Two proteins meet in this tutorial: a bacterial target and a nanobody meant to bind it. The target is ribosome-recycling factor, which helps free ribosomes from messenger RNA once a protein is finished.

Target, ribosome-recycling factor: MNEREFLDDLSLKMLASVEHLSSELSSMRTNRAHAGLVSGLNIDYFGSSMKLSELGQISVSDGTMILIQLWDKSAVEMVSKEIESSDIGINPSIDGDTIRLVVPPLNEERRIELVKIVKKKSEDAKISIRNVRRNAMDEVKDLEKKGELSQDDSRRIQSDIQKNTDESIEEISQIAQNKENELMEV
Starting binder, a nanobody: QVQLQESGGGLVQAGGSLRLSCAVSGSDITILEAGWYRQAPGKQREFVASIRVGGITKYRDSVKGRFTISRDNAKNTVYLQMNSLKPEDTAVYYCNALVIDRGSYSDGGYYWGQGTQVTVSS

Backbone model:
């Protein structure tokens, strides 16, 4: 076996699962306003689907308000209407050439519900990591039985597999805990 | 095609500071892990620091407390802040990253930069 290629592939699979969780959780609504809540929103701009971030400057005020200054000031009313029609659940208001989005707080019942979803997604990611670990361990042990790996090399590679597993699970736990804390913040 | 470009090296007096940058370019890239390695003349390349997608960092013992690795996902850039520099830190510093590029057929992989020279004078 090519040990470097094997361990690189392992790292790729495990860290891809960690990244997937991070991506899923980053799209979840929280109590805080940040540009990421709306930057990827698709806007029908004169017949073209464009991301809101491509249409203007997005900034945050006081942690609760998103400010959007369009490059094309003549499109403020049209883009505001597109935002209103979207699934983000925030009614925009217009102040001159600026679109304002006030992010309403989540109620306690909804926050608790979202925390449960975070915990579920975290467990699913850990299951994915454990499956990658199992498959990798089985391959190494099979190669050892066939005499294609020495006992010492097999033991070392299995230790590296376990170390990568432990680090990936720790990362998943940190990502999940950070999101839970963010959701419970008043 | 994924490419890594280091910058921020140079000549600095002992006790000074430098900030290295590693810009990762590609069509639609995600950095899963990144790190810095260094190689002094006549020596083997050695690990300096790394950071994983979840934010876990690791450091060579000799740089703990002096160097800080960080990343900016929006800019696809990895940084190494080097403080309290010593002559023994003199080396070429290389960026290494595990990257997925979803704008290509590649499943991802490890990439190396070309290196940036850091020279610490006494």
């Amino acid at each position: 076996m090519n040990e470097r290629e094997f361990l690189d592939d392992l790292s790729l699979k495990m860290l891809a699962s960690v990244e997937h969780l991070s991506s899923e959780l980053s799209s979840m609504r929280t109590n805080r306003a940040h540009a990421g809540l709306v930057s990827g929103l698709n806007i029908d701009y004169f017949g073209s689907s464009m991301k809101l971030s491509e249409l203007g400057q997005i900034s945050v005020s006081d942690g609760t308000m998103i400010l959007i200054q369009l490059w094309d000031k003549s499109a403020v009313e049209m883009v505001s209407k597109e935002i209103e029609s979207s699934d983000i659940g925030i009614n925009p208001s217009i102040d001159g050439d600026t679109i304002r989005l006030v992010v309403p707080p989540l109620n306690e019942e909804r926050r608790i519900e979202l925390v449960k979803i975070v915990k579920k997604k975290s467990e699913d990611a850990k299951i994915s990591i454990r499956n990658v670990r199992r498959n990798a361990m089985d391959e190494v042990k099979d190669l050892e039985k066939k005499g294609e790996l020495s006992q010492d090399d097999s033991r070392r590679i299995q230790s590296d597999i376990q170390k990568n597993t432990d680090e990936s699970i720790e990362e998943i736990s940190q990502i999940a805990q950070n999101k839970e804390n963010e959701l419970m913040e008043v | 095609q994924v490419q890594l470009q280091e910058s921020g090296g140079g000549l600095v007096q002992a006790g000074g500071s430098l900030r290295l940058s590693c810009a990762v370019s590609g069509s639609d890239i995600t950095i899963l892990e990144a790190g810095w390695y260094r190689q002094a003349p006549g020596k083997q390349r050695e690990f300096v620091a790394s950071i994983r997608v979840g934010g876990i960092t690791k450091y060579r013992d000799s740089v703990k407390g002096r160097f800080t690795i960080s990343r900016d996902n929006a800019k696809n850039t990895v940084y190494l802040q080097m403080n309290s520099l010593k002559p023994e830190d003199t080396a070429v510093y290389y960026c290494n990253a595990l990257v997925i590029d979803r704008g290509s057929y590649s499943d991802g992989g490890y990439y190396w930069g070309q290196g940036t020279q850091v020279t610490v004078s006494s």

Residues are numbered straight along each chain as shown, not by an antibody numbering scheme. Everything said here about structure and binding comes from computer prediction; none of it has been measured in a laboratory.

The site lies on two helical stretches of the target. One supplies Asp8, Ser11, Leu12, Leu15, Ala16, Val18 and Glu19; the other supplies Glu167, Ser168, Glu170, Glu171 and Gln174. Picture a greasy strip bordered by many negative charges. In the starting model, the binder's first loop (CDR1) places Leu32 against target Leu15, Ala16 and Glu19, with Thr30 also against Glu19. In the second loop (CDR2), Arg52 and Lys58 form salt bridges with target acids, while Val53 and Ile56 add packing and the backbone of Gly54 hydrogen-bonds to Glu171. In the third loop (CDR3), Leu98 and Ile100 meet Leu12, Arg102 pairs with Glu19, and Tyr110 rests on Asp8.

What does tyrosine in place of Leu32, in CDR1, do to the binder's affinity for the target? The predicted affinity decreases, and by a wide margin, so the starting design remains the best so far. Leu32 sits against target Leu15, Ala16 and Glu19; with tyrosine there, the model no longer places the binder reliably, so no new contacts can be read. A likely reason is size: an aromatic ring is bulkier than leucine's side chain and may not fit the same space.

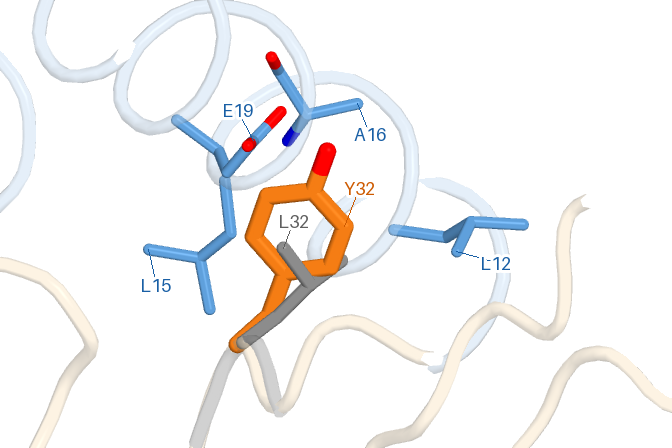
Tyrosine (orange) in place of the binder's Leu32 (gray), laid onto the earlier design's pose, with target residues Leu12, Leu15, Ala16 and Glu19 in blue. Here and below, any dashes link polar atoms that lie close in one sampled model; a bond that most other predictions lack is treated as absent in the text.

Is there a binding penalty from histidine in place of Arg52, in CDR2? Yes, a large one is predicted, and the change is not kept. Arg52 forms salt bridges with target Glu167 and Glu171, hydrogen-bonds to Ser168, and lies against Leu15. The histidine variant has no trustworthy placement. Histidine is shorter and mostly uncharged at neutral pH, so it is probably a poor substitute between two acids.

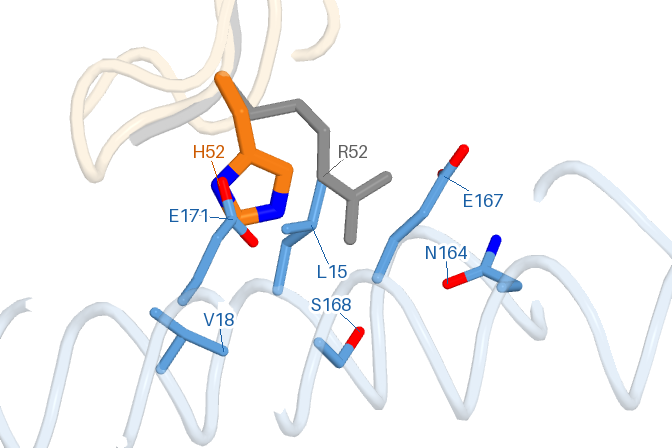
Histidine in place of the binder's Arg52, laid onto the earlier design's pose, with target residues Leu15, Val18, Asn164, Glu167, Ser168 and Glu171.

Would phenylalanine in place of Ile100, in CDR3, make this a weaker binder of the target? Yes, much weaker by prediction, and the starting design still leads. Ile100 touches only target Leu12, and the variant's position on the target is too uncertain to show what phenylalanine would touch. Both side chains are greasy, so lost polarity is not the issue; the extra bulk of the ring may be.

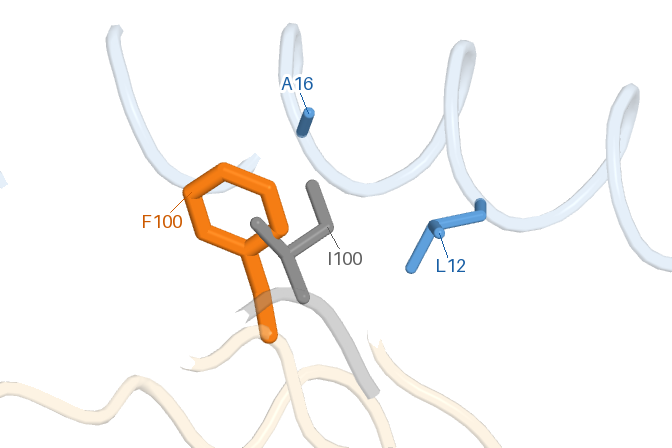
Phenylalanine in place of the binder's Ile100, near target residues Leu12 and Ala16.

Now two changes at once: lysine in place of Glu33, in CDR1, and proline in place of Ile100. Stronger binder, weaker binder, or no change? Stronger, the model says, and this pair is carried forward as the best design so far. Lys33 now lies against target Leu15, which Glu33 only grazed. Pro100 makes no lasting contact, so the old one with Leu12 is gone, and Leu98 no longer meets Ser11. In return, Tyr105 reaches Leu12 and Ala16, and the backbone of Gly55 hydrogen-bonds to Glu171. Swapping a negative charge for a positive one plausibly suits such an acidic site, but the two changes came together and the gain can't be assigned to either.

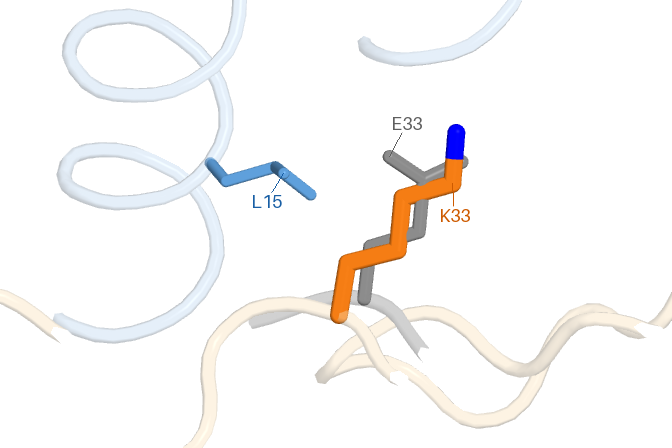
Lysine in place of the binder's Glu33, near target residue Leu15.

How would you describe the impact of lysine in place of Leu32 together with alanine in place of Tyr105? Negative, most likely, and strongly so; neither change is kept. Leu32 rests on target Leu15 and Glu19, while Tyr105 covers Leu12 and Ala16 and hydrogen-bonds to Glu19. The double variant gives no dependable arrangement. Lysine brings a charge to a partly greasy spot and alanine is too small to replace tyrosine's contacts, but the result doesn't show which matters more.

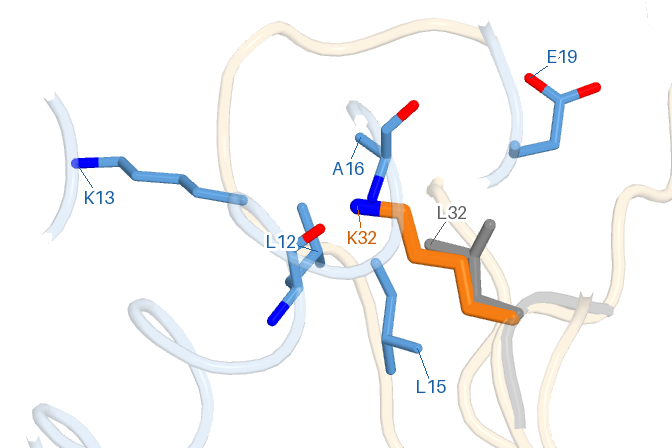
Lysine in place of the binder's Leu32, laid onto the earlier design's pose, with target residues Leu12, Lys13, Leu15, Ala16 and Glu19.

Does lysine in place of Gly55, combined with isoleucine in place of Tyr105, loosen the binder's hold on the target? Yes, the predicted hold is greatly reduced, so the best design so far stands. The backbone hydrogen bond from Gly55 to target Glu171 disappears, leaving Lys55 with only a slight brush against that acid. Ile105 settles on nothing, where Tyr105 had met Leu12, Ala16 and Glu19. Both positions lose contacts, so the blame can't be divided.

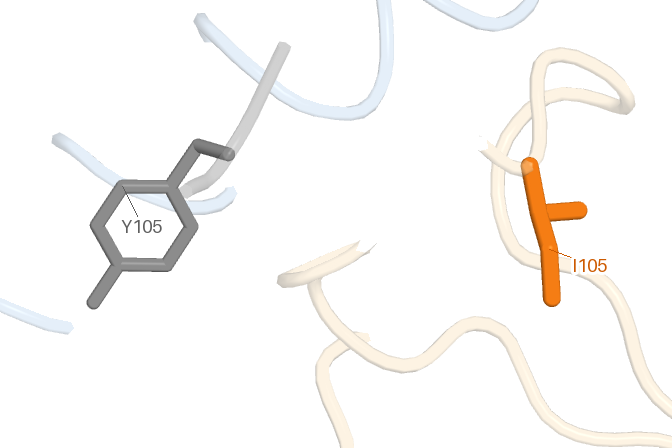
Isoleucine in place of the binder's Tyr105, with the old binder laid onto the new pose and no target residue close enough to be drawn.

What happens to affinity with phenylalanine in place of Leu32, this time as a lone change? It decreases sharply in the prediction, and leucine stays. Leu32 lies against target Leu15 and Glu19, and the phenylalanine variant can't be positioned with any certainty. Phenylalanine is as greasy as leucine but larger, which again points to size as the probable problem.

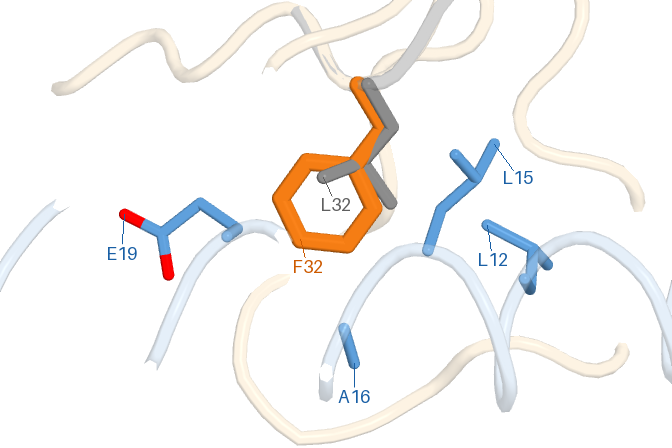
Phenylalanine in place of the binder's Leu32, near target residues Leu12, Leu15, Ala16 and Glu19.

Any penalty from asparagine in place of Lys58, in CDR2? None; the model predicts a bonus, and Asn58 is carried forward. Lys58 had a salt bridge with target Glu167. Asn58 gives that up but hydrogen-bonds to both Glu167 and Lys163. Nearby, Arg52 gains a hydrogen bond to Asn164, and Ile56 gains packing on Glu167 and a backbone hydrogen bond to Glu171, while Tyr105 loses its contact with Leu12. A neutral, polar side chain probably suits a spot shared by an acid and a lysine, since it avoids setting two positive charges side by side.

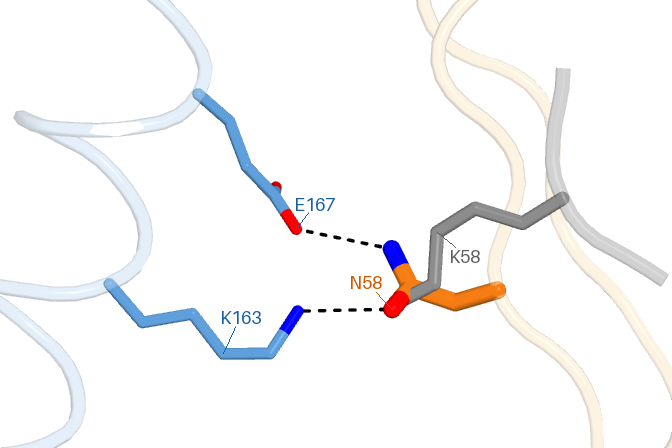
Asparagine in place of the binder's Lys58, near target residues Lys163 and Glu167.

Does asparagine in place of Leu98, in CDR3, make a weaker binder? Yes, far weaker by prediction, and the change is dropped. Leu98 packs against target Leu12; the asparagine variant has no believable pose to compare. Asparagine is polar, so it is likely a poor partner for a leucine.

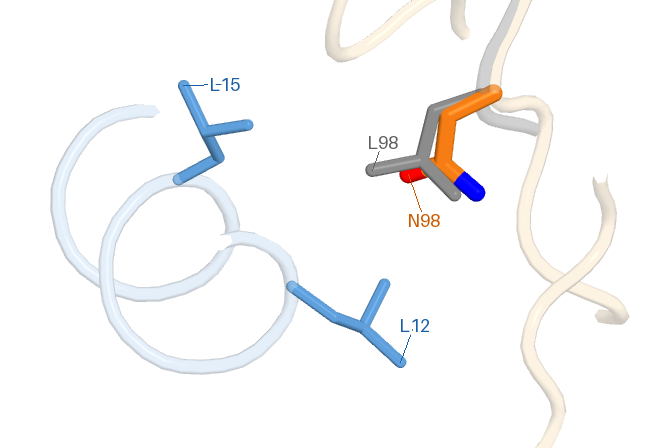
Asparagine in place of the binder's Leu98, laid onto the earlier design's pose, with target residues Leu12 and Leu15.

Which bin suits lysine in place of Thr30 plus tryptophan in place of Leu32, both in CDR1: stronger, weaker, or unchanged? Weaker, by a large predicted margin, so the best design so far is untouched. Thr30 sits on target Glu19, and Leu32 on Leu15, Ala16 and Glu19. No firm contacts can be read for either replacement. Tryptophan is bulkier still than the rings already tried at position 32, which may explain the loss, but lysine at position 30 was never tested apart from it here.

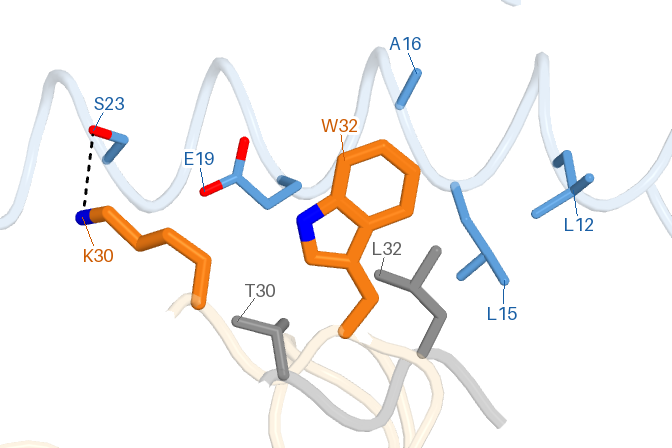
Tryptophan in place of the binder's Leu32 and lysine in place of its Thr30, near target residues Leu12, Leu15, Ala16, Glu19 and Ser23.

And the impact of valine in place of Leu32 with alanine in place of Gly55? Negative, most likely, and again large; both original residues remain. Leu32 covers target Leu15, Ala16 and Glu19, and the backbone of Gly55 hydrogen-bonds to Glu171. The variant's placement is unclear. Valine is greasy but smaller than leucine, so it may fill the space less well, though alanine at 55 could share the fault.

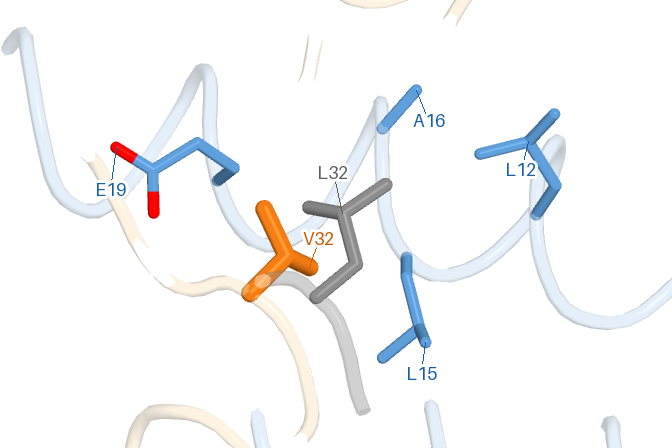
Valine in place of the binder's Leu32, near target residues Leu12, Leu15, Ala16 and Glu19.

Does phenylalanine in place of Val53, in CDR2, reduce how well the binder holds on? No, the hold is predicted to become firmer, and Phe53 joins the best design so far. Val53 already touches target Val18 and Glu19; Phe53 keeps both and adds Ser22. The larger side chain plausibly covers more of the target's surface here.

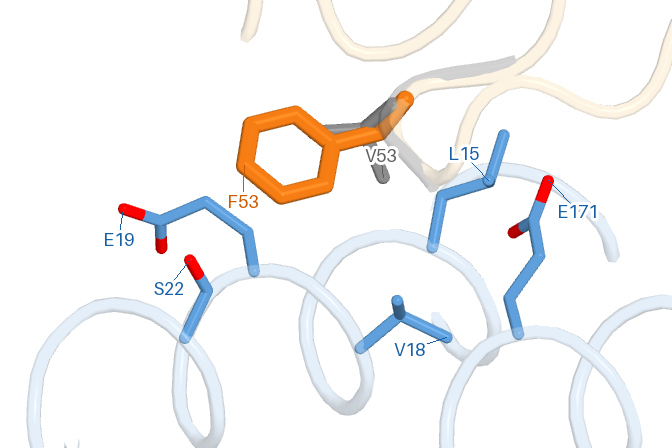
Phenylalanine in place of the binder's Val53, near target residues Leu15, Val18, Glu19, Ser22 and Glu171.

What does aspartate in place of Ser106, in CDR3, do to affinity? No discernible effect is predicted, so serine is retained. Ser106 merely skims target Asp9 and Leu12, and Asp106 merely skims Leu12. With so little contact before or after, a small effect is unsurprising.

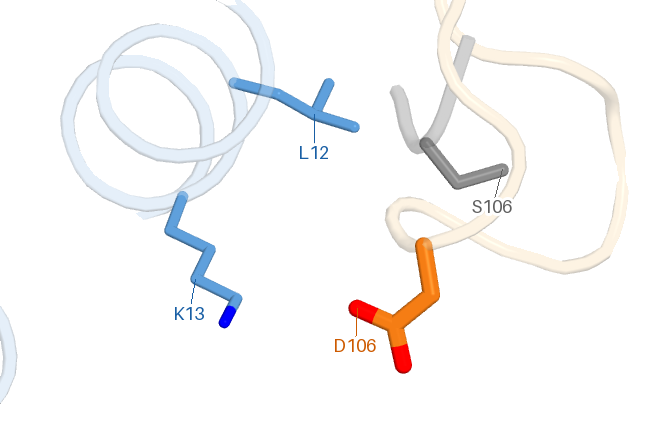
Aspartate in place of the binder's Ser106, near target residues Leu12 and Lys13.

Any penalty from lysine in place of Tyr105? None, and no bonus either, according to the model; tyrosine is kept. That is a puzzle, because Tyr105 packs on target Leu12 and Ala16 and hydrogen-bonds to Glu19, while Lys105 holds no lasting contact. The contacts don't explain why the loss costs nothing.

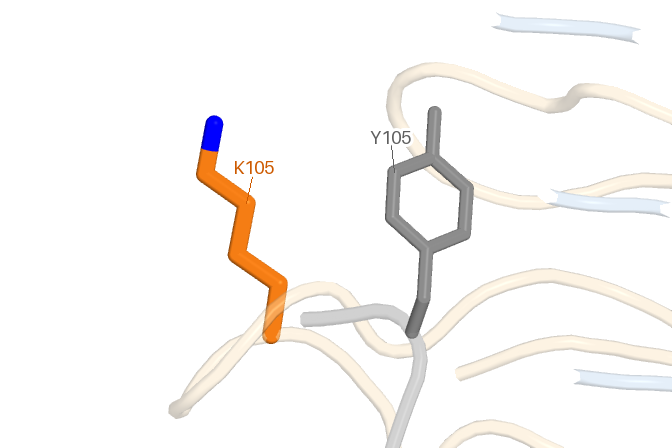
Lysine in place of the binder's Tyr105, with the old binder laid onto the new pose and no target residue close enough to be drawn.

Would isoleucine in place of Leu32, along with lysine in place of Arg52, weaken the binder? Yes, severely by prediction, and neither is adopted. Leu32 meets target Leu15 and Glu19. Arg52 pairs with Glu167 and Glu171, hydrogen-bonds to Asn164 and Ser168, and packs on Leu15. The variant yields no reliable pose. Lysine keeps the positive charge but can form fewer hydrogen bonds than arginine, which may matter; isoleucine's different shape may too.

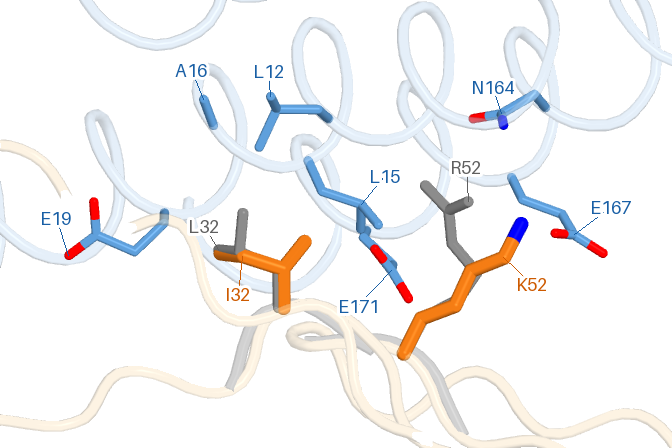
Lysine in place of the binder's Arg52 and isoleucine in place of its Leu32, laid onto the earlier design's pose, with target residues Leu12, Leu15, Ala16, Glu19, Asn164, Glu167 and Glu171.

The overall best design therefore carries Lys33, Phe53, Asn58 and Pro100, and is predicted to bind far better than the starting nanobody.

Final binder: QVQLQESGGGLVQAGGSLRLSCAVSGSDITILKAGWYRQAPGKQREFVASIRFGGITNYRDSVKGRFTISRDNAKNTVYLQMNSLKPEDTAVYYCNALVPDRGSYSDGGYYWGQGTQVTVSS

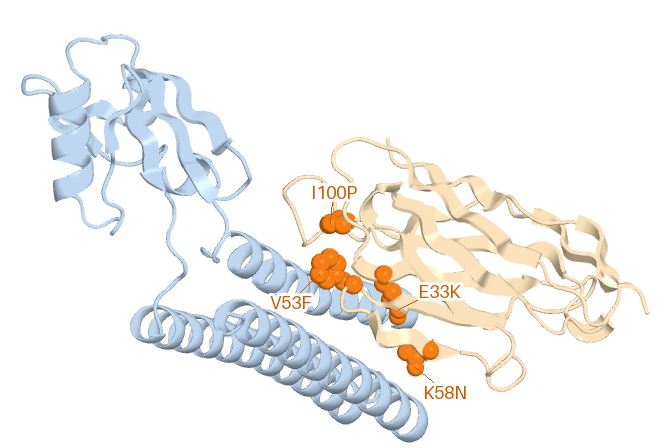
The whole final complex, with the target in pale blue, the binder in pale orange, and the side chains that differ from the start as orange spheres.

What, then, does this target want from a binder? The predictions favor a greasy center with well-matched polar contacts around it. At position 32, keep leucine: tyrosine and phenylalanine each fail alone, and tryptophan, lysine, valine and isoleucine fail in company. At position 98, a greasy residue such as leucine suits target Leu12, and polar asparagine does not.

At position 52, arginine is favored for its reach to Glu167 and Glu171. Histidine fails alone, and lysine fails alongside a change at 32. At position 58, a neutral polar side chain such as asparagine can serve both Lys163 and Glu167. At position 53, a large aromatic is welcome beside Val18, Glu19 and Ser22, though the same bulk is best avoided at 32 and 100.

Keeping Gly55 looks prudent, since its backbone bonds to Glu171, but both replacements there came with other changes. Lysine at 33 and proline at 100 work as a pair, with their separate shares unknown. Positions 105 and 106 look more forgiving: lysine at 105 and aspartate at 106 change little, although alanine and isoleucine at 105 appeared only in failing pairs.